# Editing a nanobody against a bacterial response regulator

The target was a bacterial response regulator, or possibly one domain of it: MAEAKPRVLVVDDDPDLLDLVQRSLSAYGFDVQTHTSALGVSNIVRASEPDFVLIDVNFPALKGDKVVGLARQYAPPGTRFILYSASDEAKLRSLAIASGADGYISKSVQGAELAQKLNAMRLKPRPASPNRNPSPVES

The starting binder was a nanobody: EVQLVESGGGLVQPGGSLTLSCAASGFTISTLDMAWYRQAPGKKRELVAFISTGGSTKYMDSVKGRFTISRDNAKNSVYLQMNSLRAEDTAVYYCAAFRRDLGLISWGQGTLVTVSS

In silico complex, binder last:
Amino acid sequence: MAEAKPRVLVVDDDPDLLDLVQRSLSAYGFDVQTHTSALGVSNIVRASEPDFVLIDVNFPALKGDKVVGLARQYAPPGTRFILYSASDEAKLRSLAIASGADGYISKSVQGAELAQKLNAMRLKPRPASPNRNPSPVES
Amino acid sequence: EVQLVESGGGLVQPGGSLTLSCAASGFTISTLDMAWYRQAPGKKRELVAFISTGGSTKYMDSVKGRFTISRDNAKNSVYLQMNSLRAEDTAVYYCAAFRRDLGLISWGQGTLVTVSS
């Protein structure tokens, strides 16, 4: 039995970037959902229970690093929050640490390289349970 | 499961000592840079002590001479010896492991240290 595709929520206000990332990650075996606003991220995370949230740090109304703190309360424990931004690496690393994010990726990383990094960030698969829903915890 | 588990926190009087432990499971720390961070309510998470794979260390200025980070790769663990504790050291202490080539930060859930008379 093939394992379920890892789920990724990508949050960025640039719809062309979202289209590009969605098409490229889907081609590499990810189930991708996109969202153009920092608002509503908590509701989407609760409803879809993604394995990854890639979130841009620069939004007009609410900075993406603050969204991490708000949305994590509604996410399963196994969800990885990754800052995904054009900011320089040192600043992005500093924001990830300050917000408690699980990592950071520069927007210069795309396509196969992005898929490789996300796969390397995945936790070890849980043992299968024949009579229960899969647990989200792998942290 | 991949996780870091901190222990050793508690209530201690000023001038006292505590040893924090961080045990890794599901991955090996021997090739990773490791650190302790702390976060007081309403403040940003700040670096306390860092130890590289090669054993080089760095400390924030306010803890130099009082805190010592060490690693034991055979036990897959990192430690923070905290001496001469002060009220300003009160915080939740987090262990962190870094894969800088991936931009990955693995965090523990934290252990609370309270320094109060």

The site comprised a target helix bearing E89, R93, A96 and I97, a loop leading through D102 into the strand at Y104, and nearby R80, K117 and M121. All structures and effects on binding were computed rather than measured. Numbering runs sequentially along each chain and follows no antibody scheme.

Initially, the binder's third complementarity-determining loop (CDR3) made backbone hydrogen bonds with target D102 and Y104, while its framework residues Y37 and W107 rested against target I97. Each round edited the best design so far, called the parent.

## Round 1: L102H, L104G and I105P

Changing CDR3 from L to H at position 102, L to G at 104 and I to P at 105 gave a large predicted loss. In the parent, L104 lay against target M121, and I105 against target A96, I97 and Y104. The variant could not be placed reliably. Glycine removes a side chain and proline a backbone NH, so both packing and hydrogen bonding may have suffered.

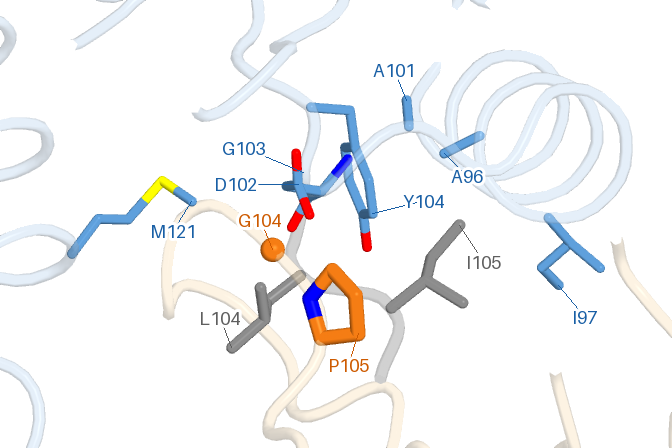
Binder edits I105P and L104G, with old side chains in gray, new ones in orange, and target residues including A96, I97 and M121 in blue. The close-ups each come from a single predicted structure, whose polar contacts are dashed; a bond that most other predictions lack is treated as absent in the text.

## Round 2: D101Y, L102Y and L104R

The edits D to Y at position 101, L to Y at 102 and L to R at 104 were predicted to weaken binding greatly. Binder D101 had formed a backbone hydrogen bond to target K117, while L102 only grazed the surface. No dependable pose emerged. A charged arginine may suit target M121 poorly, although the tyrosines could also have been responsible.

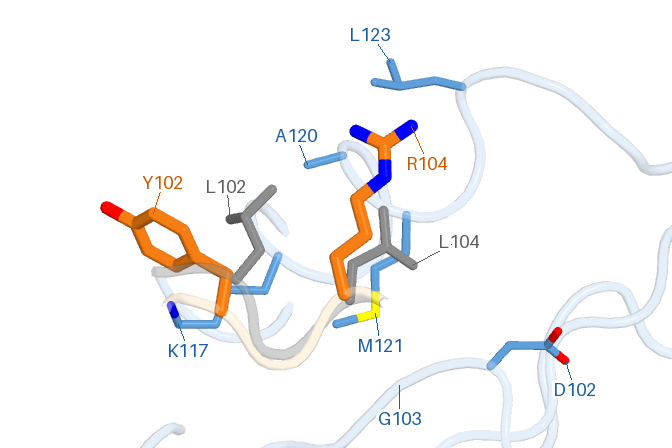
Binder edits L102Y and L104R near target K117, A120 and M121.

## Round 3: D101N and G103P

A large predicted loss followed D to N at position 101 and G to P at 103. Binder G103 had paired with the backbone of target Y104, and the variant's placement was uncertain. Proline restricts the backbone and cannot donate a hydrogen bond, which plausibly disturbed that pairing.

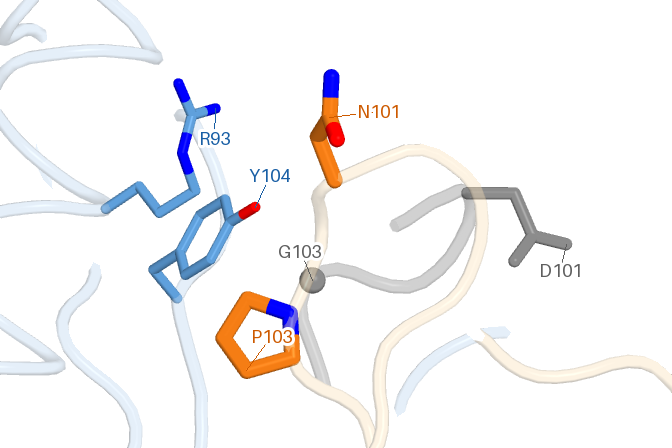
Binder edits G103P and D101N, laid onto the parent's pose, with target R93 and Y104.

## Round 4: F98D, D101R and L102E

Together, F to D at position 98, D to R at 101 and L to E at 102 produced a predicted gain. Binder F98 had lacked a steady partner, whereas D98 formed a salt bridge with target R93, against which binder R100 now also packed. Binder R101 lost the backbone bond to target K117, and E102 remained marginal. The new charge pair was the likeliest explanation, though it was not tested alone. All three CDR3 edits were carried forward.

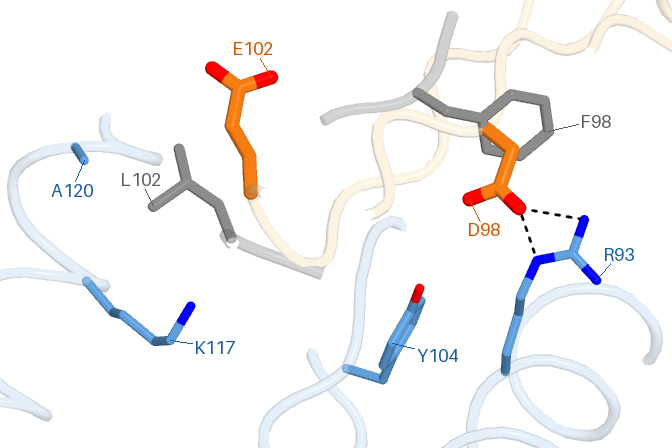
Binder edits L102E and F98D with target R93, Y104 and K117.

## Round 5: E102D and I105V

With E to D at position 102 and I to V at 105, the design was far inferior by the score. Binder residue 102 made little contact in either form. Valine kept the backbone bond to target D102 but lost isoleucine's packing against target A96 and I97, suggesting that it was too short to reach the helix.

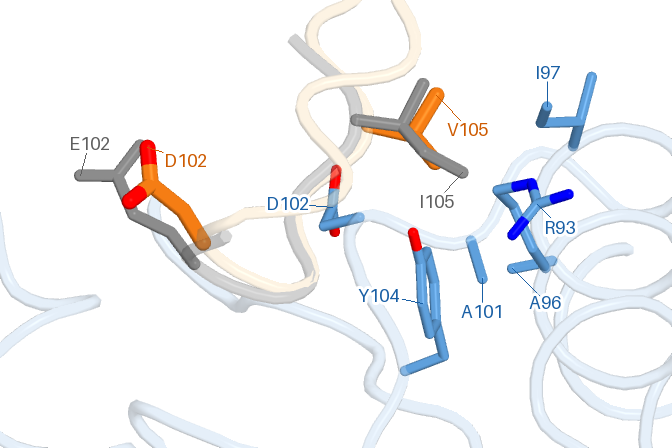
Binder edits I105V and E102D with target A96, I97 and D102.

## Round 6: I105N

On its own, I to N at position 105 was predicted to weaken binding sharply. Isoleucine had covered target A96 and I97, while the asparagine variant had no convincing pose. A polar amide probably made a poor partner for this nonpolar patch.

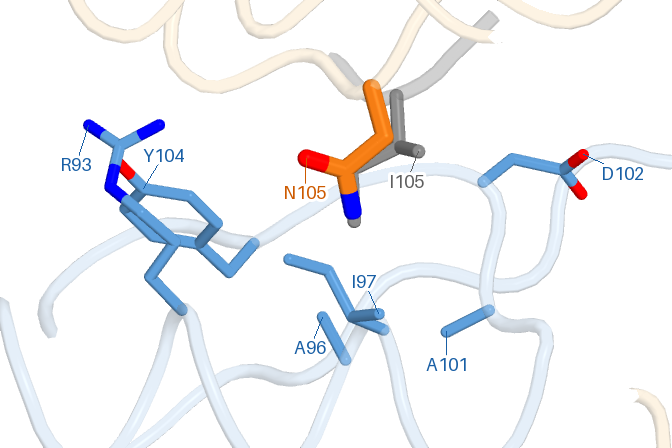
Binder edit I105N beside target A96, I97 and Y104.

## Round 7: G103P

The single edit G to P at position 103 caused a large predicted loss. The parent's backbone bond to target Y104 gave way to an uncertain arrangement. Proline was thus sufficient for a loss here, supporting the backbone explanation of round 3.

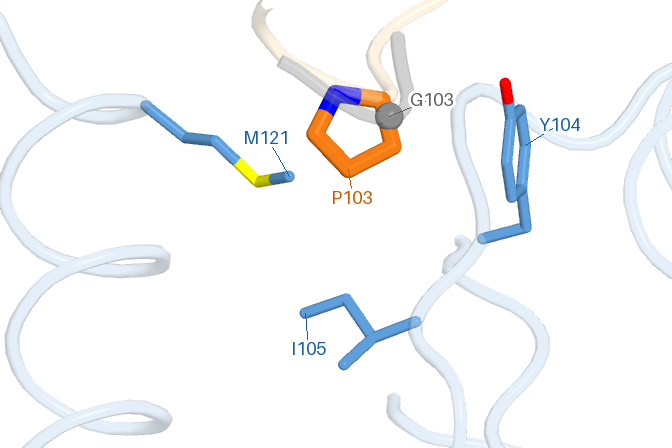
Binder edit G103P with target Y104 and M121.

## Round 8: L104M

Changing L to M at position 104 was predicted to strengthen binding. Both side chains lay against target M121, so the contacts did not explain the difference, although unbranched, flexible methionine may have fitted more closely. This variant became the parent.

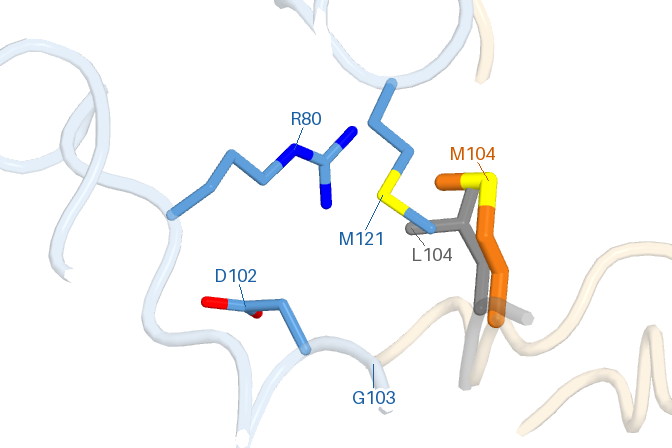
Binder edit L104M near target R80 and M121.

## Round 9: F27L and G103N

The combination of F to L at position 27, in CDR1, and G to N at 103 was superior by the score. Binder residue 27 had no lasting target contact before or after. N103 retained the backbone bond to target Y104, packed against that residue, and hydrogen-bonded to target E89 and K117. An amide suits such a pair because it can both donate and accept hydrogen bonds.

Binder M104 also gained contact with target R80, and binder I105 with target Y104. These changes pointed to N103, without excluding a contribution from L27. Both edits were kept.

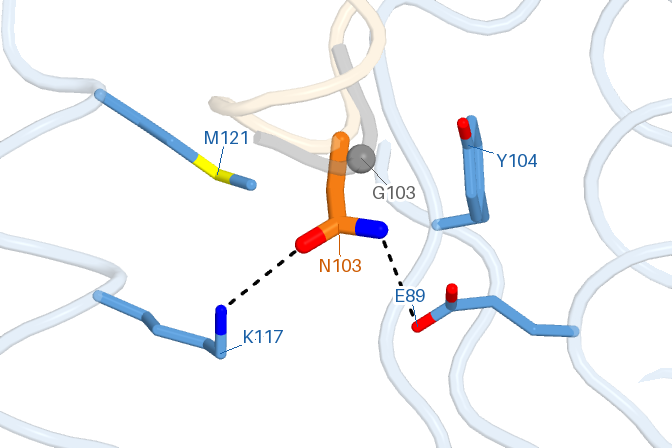
Binder edit G103N among target E89, Y104 and K117.

## Round 10: R100Q

The edit R to Q at position 100 left predicted binding essentially unchanged. Glutamine removed a positive charge close to target R93 while still leaning on that residue, suggesting that the repulsion had cost little. The parent kept R100.

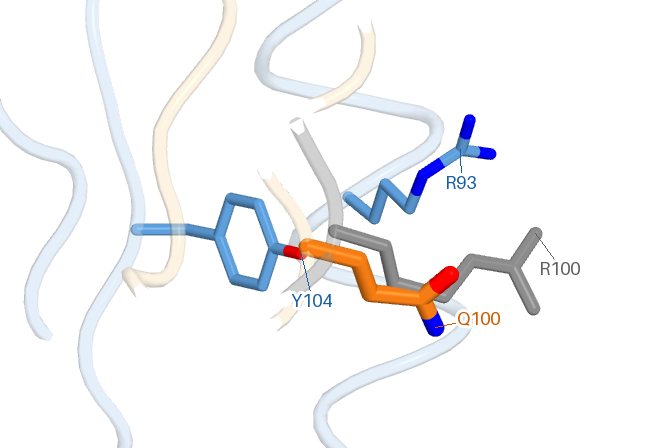
Binder edit R100Q with target R93 and Y104.

## Round 11: N103G and M104H

Reverting N to G at position 103 while changing M to H at 104 brought a large predicted loss. Glycine preserved the backbone bond but gave up the other contacts with target E89, Y104 and K117. Histidine still met target M121 but no longer R80, and the binder shifted. Either edit could have contributed.

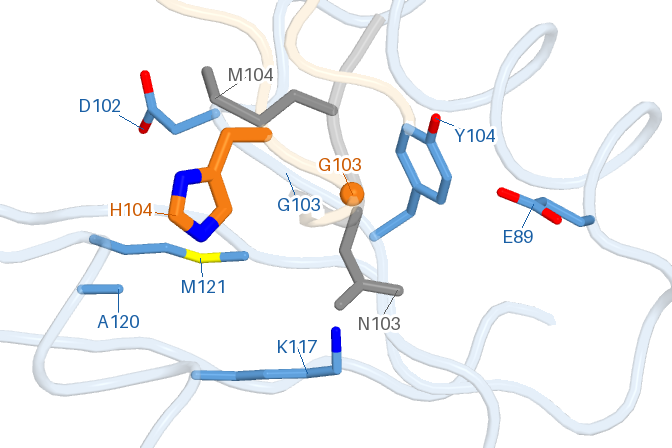
Binder edits N103G and M104H with target E89, Y104, K117 and M121.

## Round 12: E102Y, N103R and M104I

The variant with E to Y at position 102, N to R at 103 and M to I at 104 was far inferior by the score. Binder E102 had only brushed target M121, whereas N103 and M104 had been closely engaged. With no reliable pose the cause was unclear, though arginine may have been too long or been repelled by target K117.

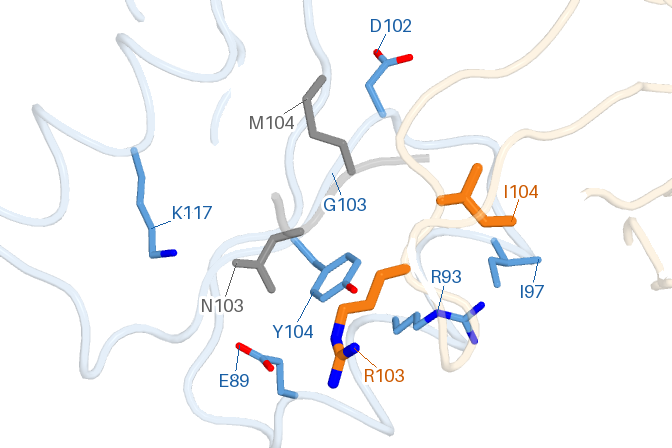
Binder edits N103R and M104I, laid onto the parent's pose, with target E89, Y104 and K117.

## Round 13: I105L

A predicted loss came from I to L at position 105. Leucine kept the backbone bond to target D102 and the contact with I97, but touched target A96 in place of Y104. Because the two side chains are nonpolar isomers, shape appeared to matter here.

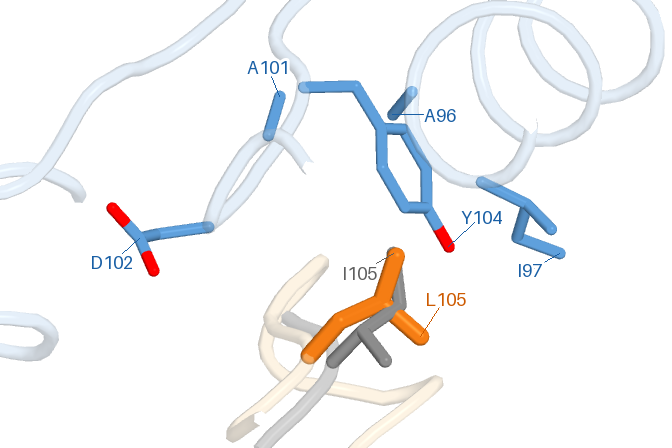
Binder edit I105L beside target A96, I97 and Y104.

## Round 14: N103W, M104Q and I105V

Changing N to W at position 103, M to Q at 104 and I to V at 105 was predicted to weaken binding severely. The parent's residues had spanned the site from target I97 to M121, and the variant could not be positioned with confidence. Added bulk at 103, polarity at 104 and shorter reach at 105 were all possible causes.

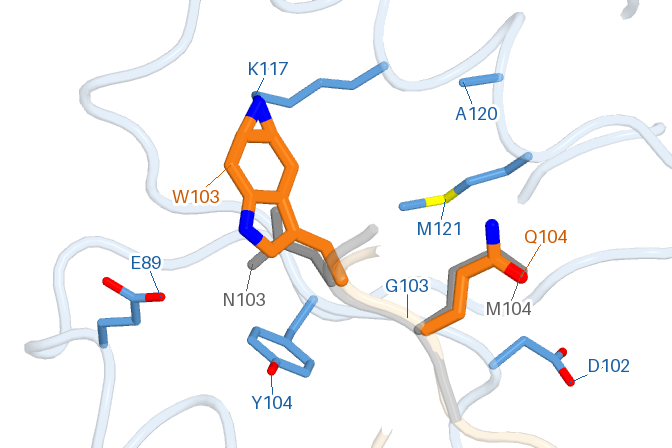
Binder edits N103W and M104Q with target E89, Y104, K117 and M121.

## Round 15: N103Y and M104N

Pairing N to Y at position 103 with M to N at 104 led to a large predicted loss. No trustworthy pose remained. Tyrosine may have been unable to link target E89 and K117 as asparagine had, while a short amide at 104 may have missed methionine's packing against target R80 and M121.

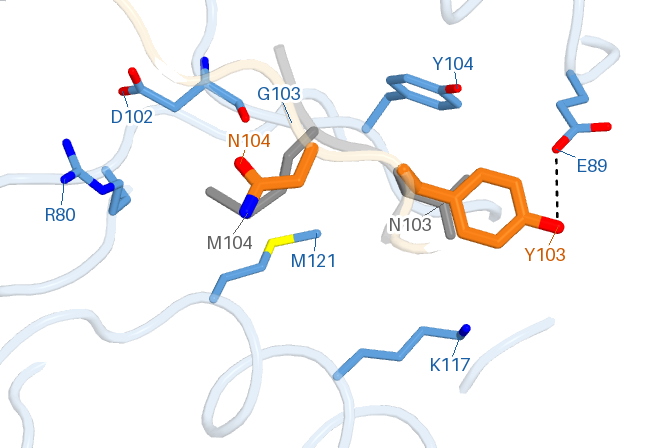
Binder edits N103Y and M104N with target R80, E89, K117 and M121.

## The final design

The best design was the one from round 9: EVQLVESGGGLVQPGGSLTLSCAASGLTISTLDMAWYRQAPGKKRELVAFISTGGSTKYMDSVKGRFTISRDNAKNSVYLQMNSLRAEDTAVYYCAADRRRENMISWGQGTLVTVSS

It carried F27L, F98D, D101R, L102E, G103N and L104M and was far superior to the start by the score. Its interface was predicted with moderate confidence.

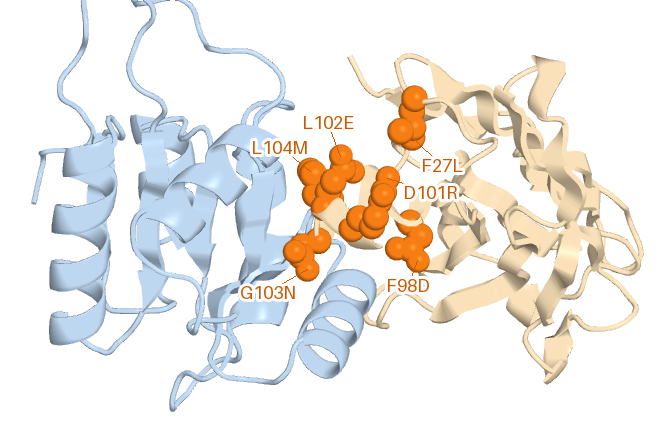
The final complex, with the target pale blue, the binder pale orange, and side chains that differ from the start as orange spheres.

## What this target wants from a binder

The predictions favored a CDR3 whose backbone at positions 103 and 105 paired with target Y104 and D102, respectively. The preferred side chains were a compact amide at 103 for target E89 and K117, flexible methionine at 104 for target R80 and M121, and isoleucine at 105 for target I97 and Y104. An acidic residue at binder position 98, facing target R93, accompanied a predicted gain. The binder's unedited framework residues Y37, K44, R45 and W107 completed the interface along target I97 to A101.

Binder position 100 tolerated glutamine as well as arginine. The predictions disfavored proline at 103 and asparagine or, less strongly, leucine at 105. They also argued against bulky residues at 103, polar or charged ones at 104 and valine at 105, although these were seen only alongside other edits.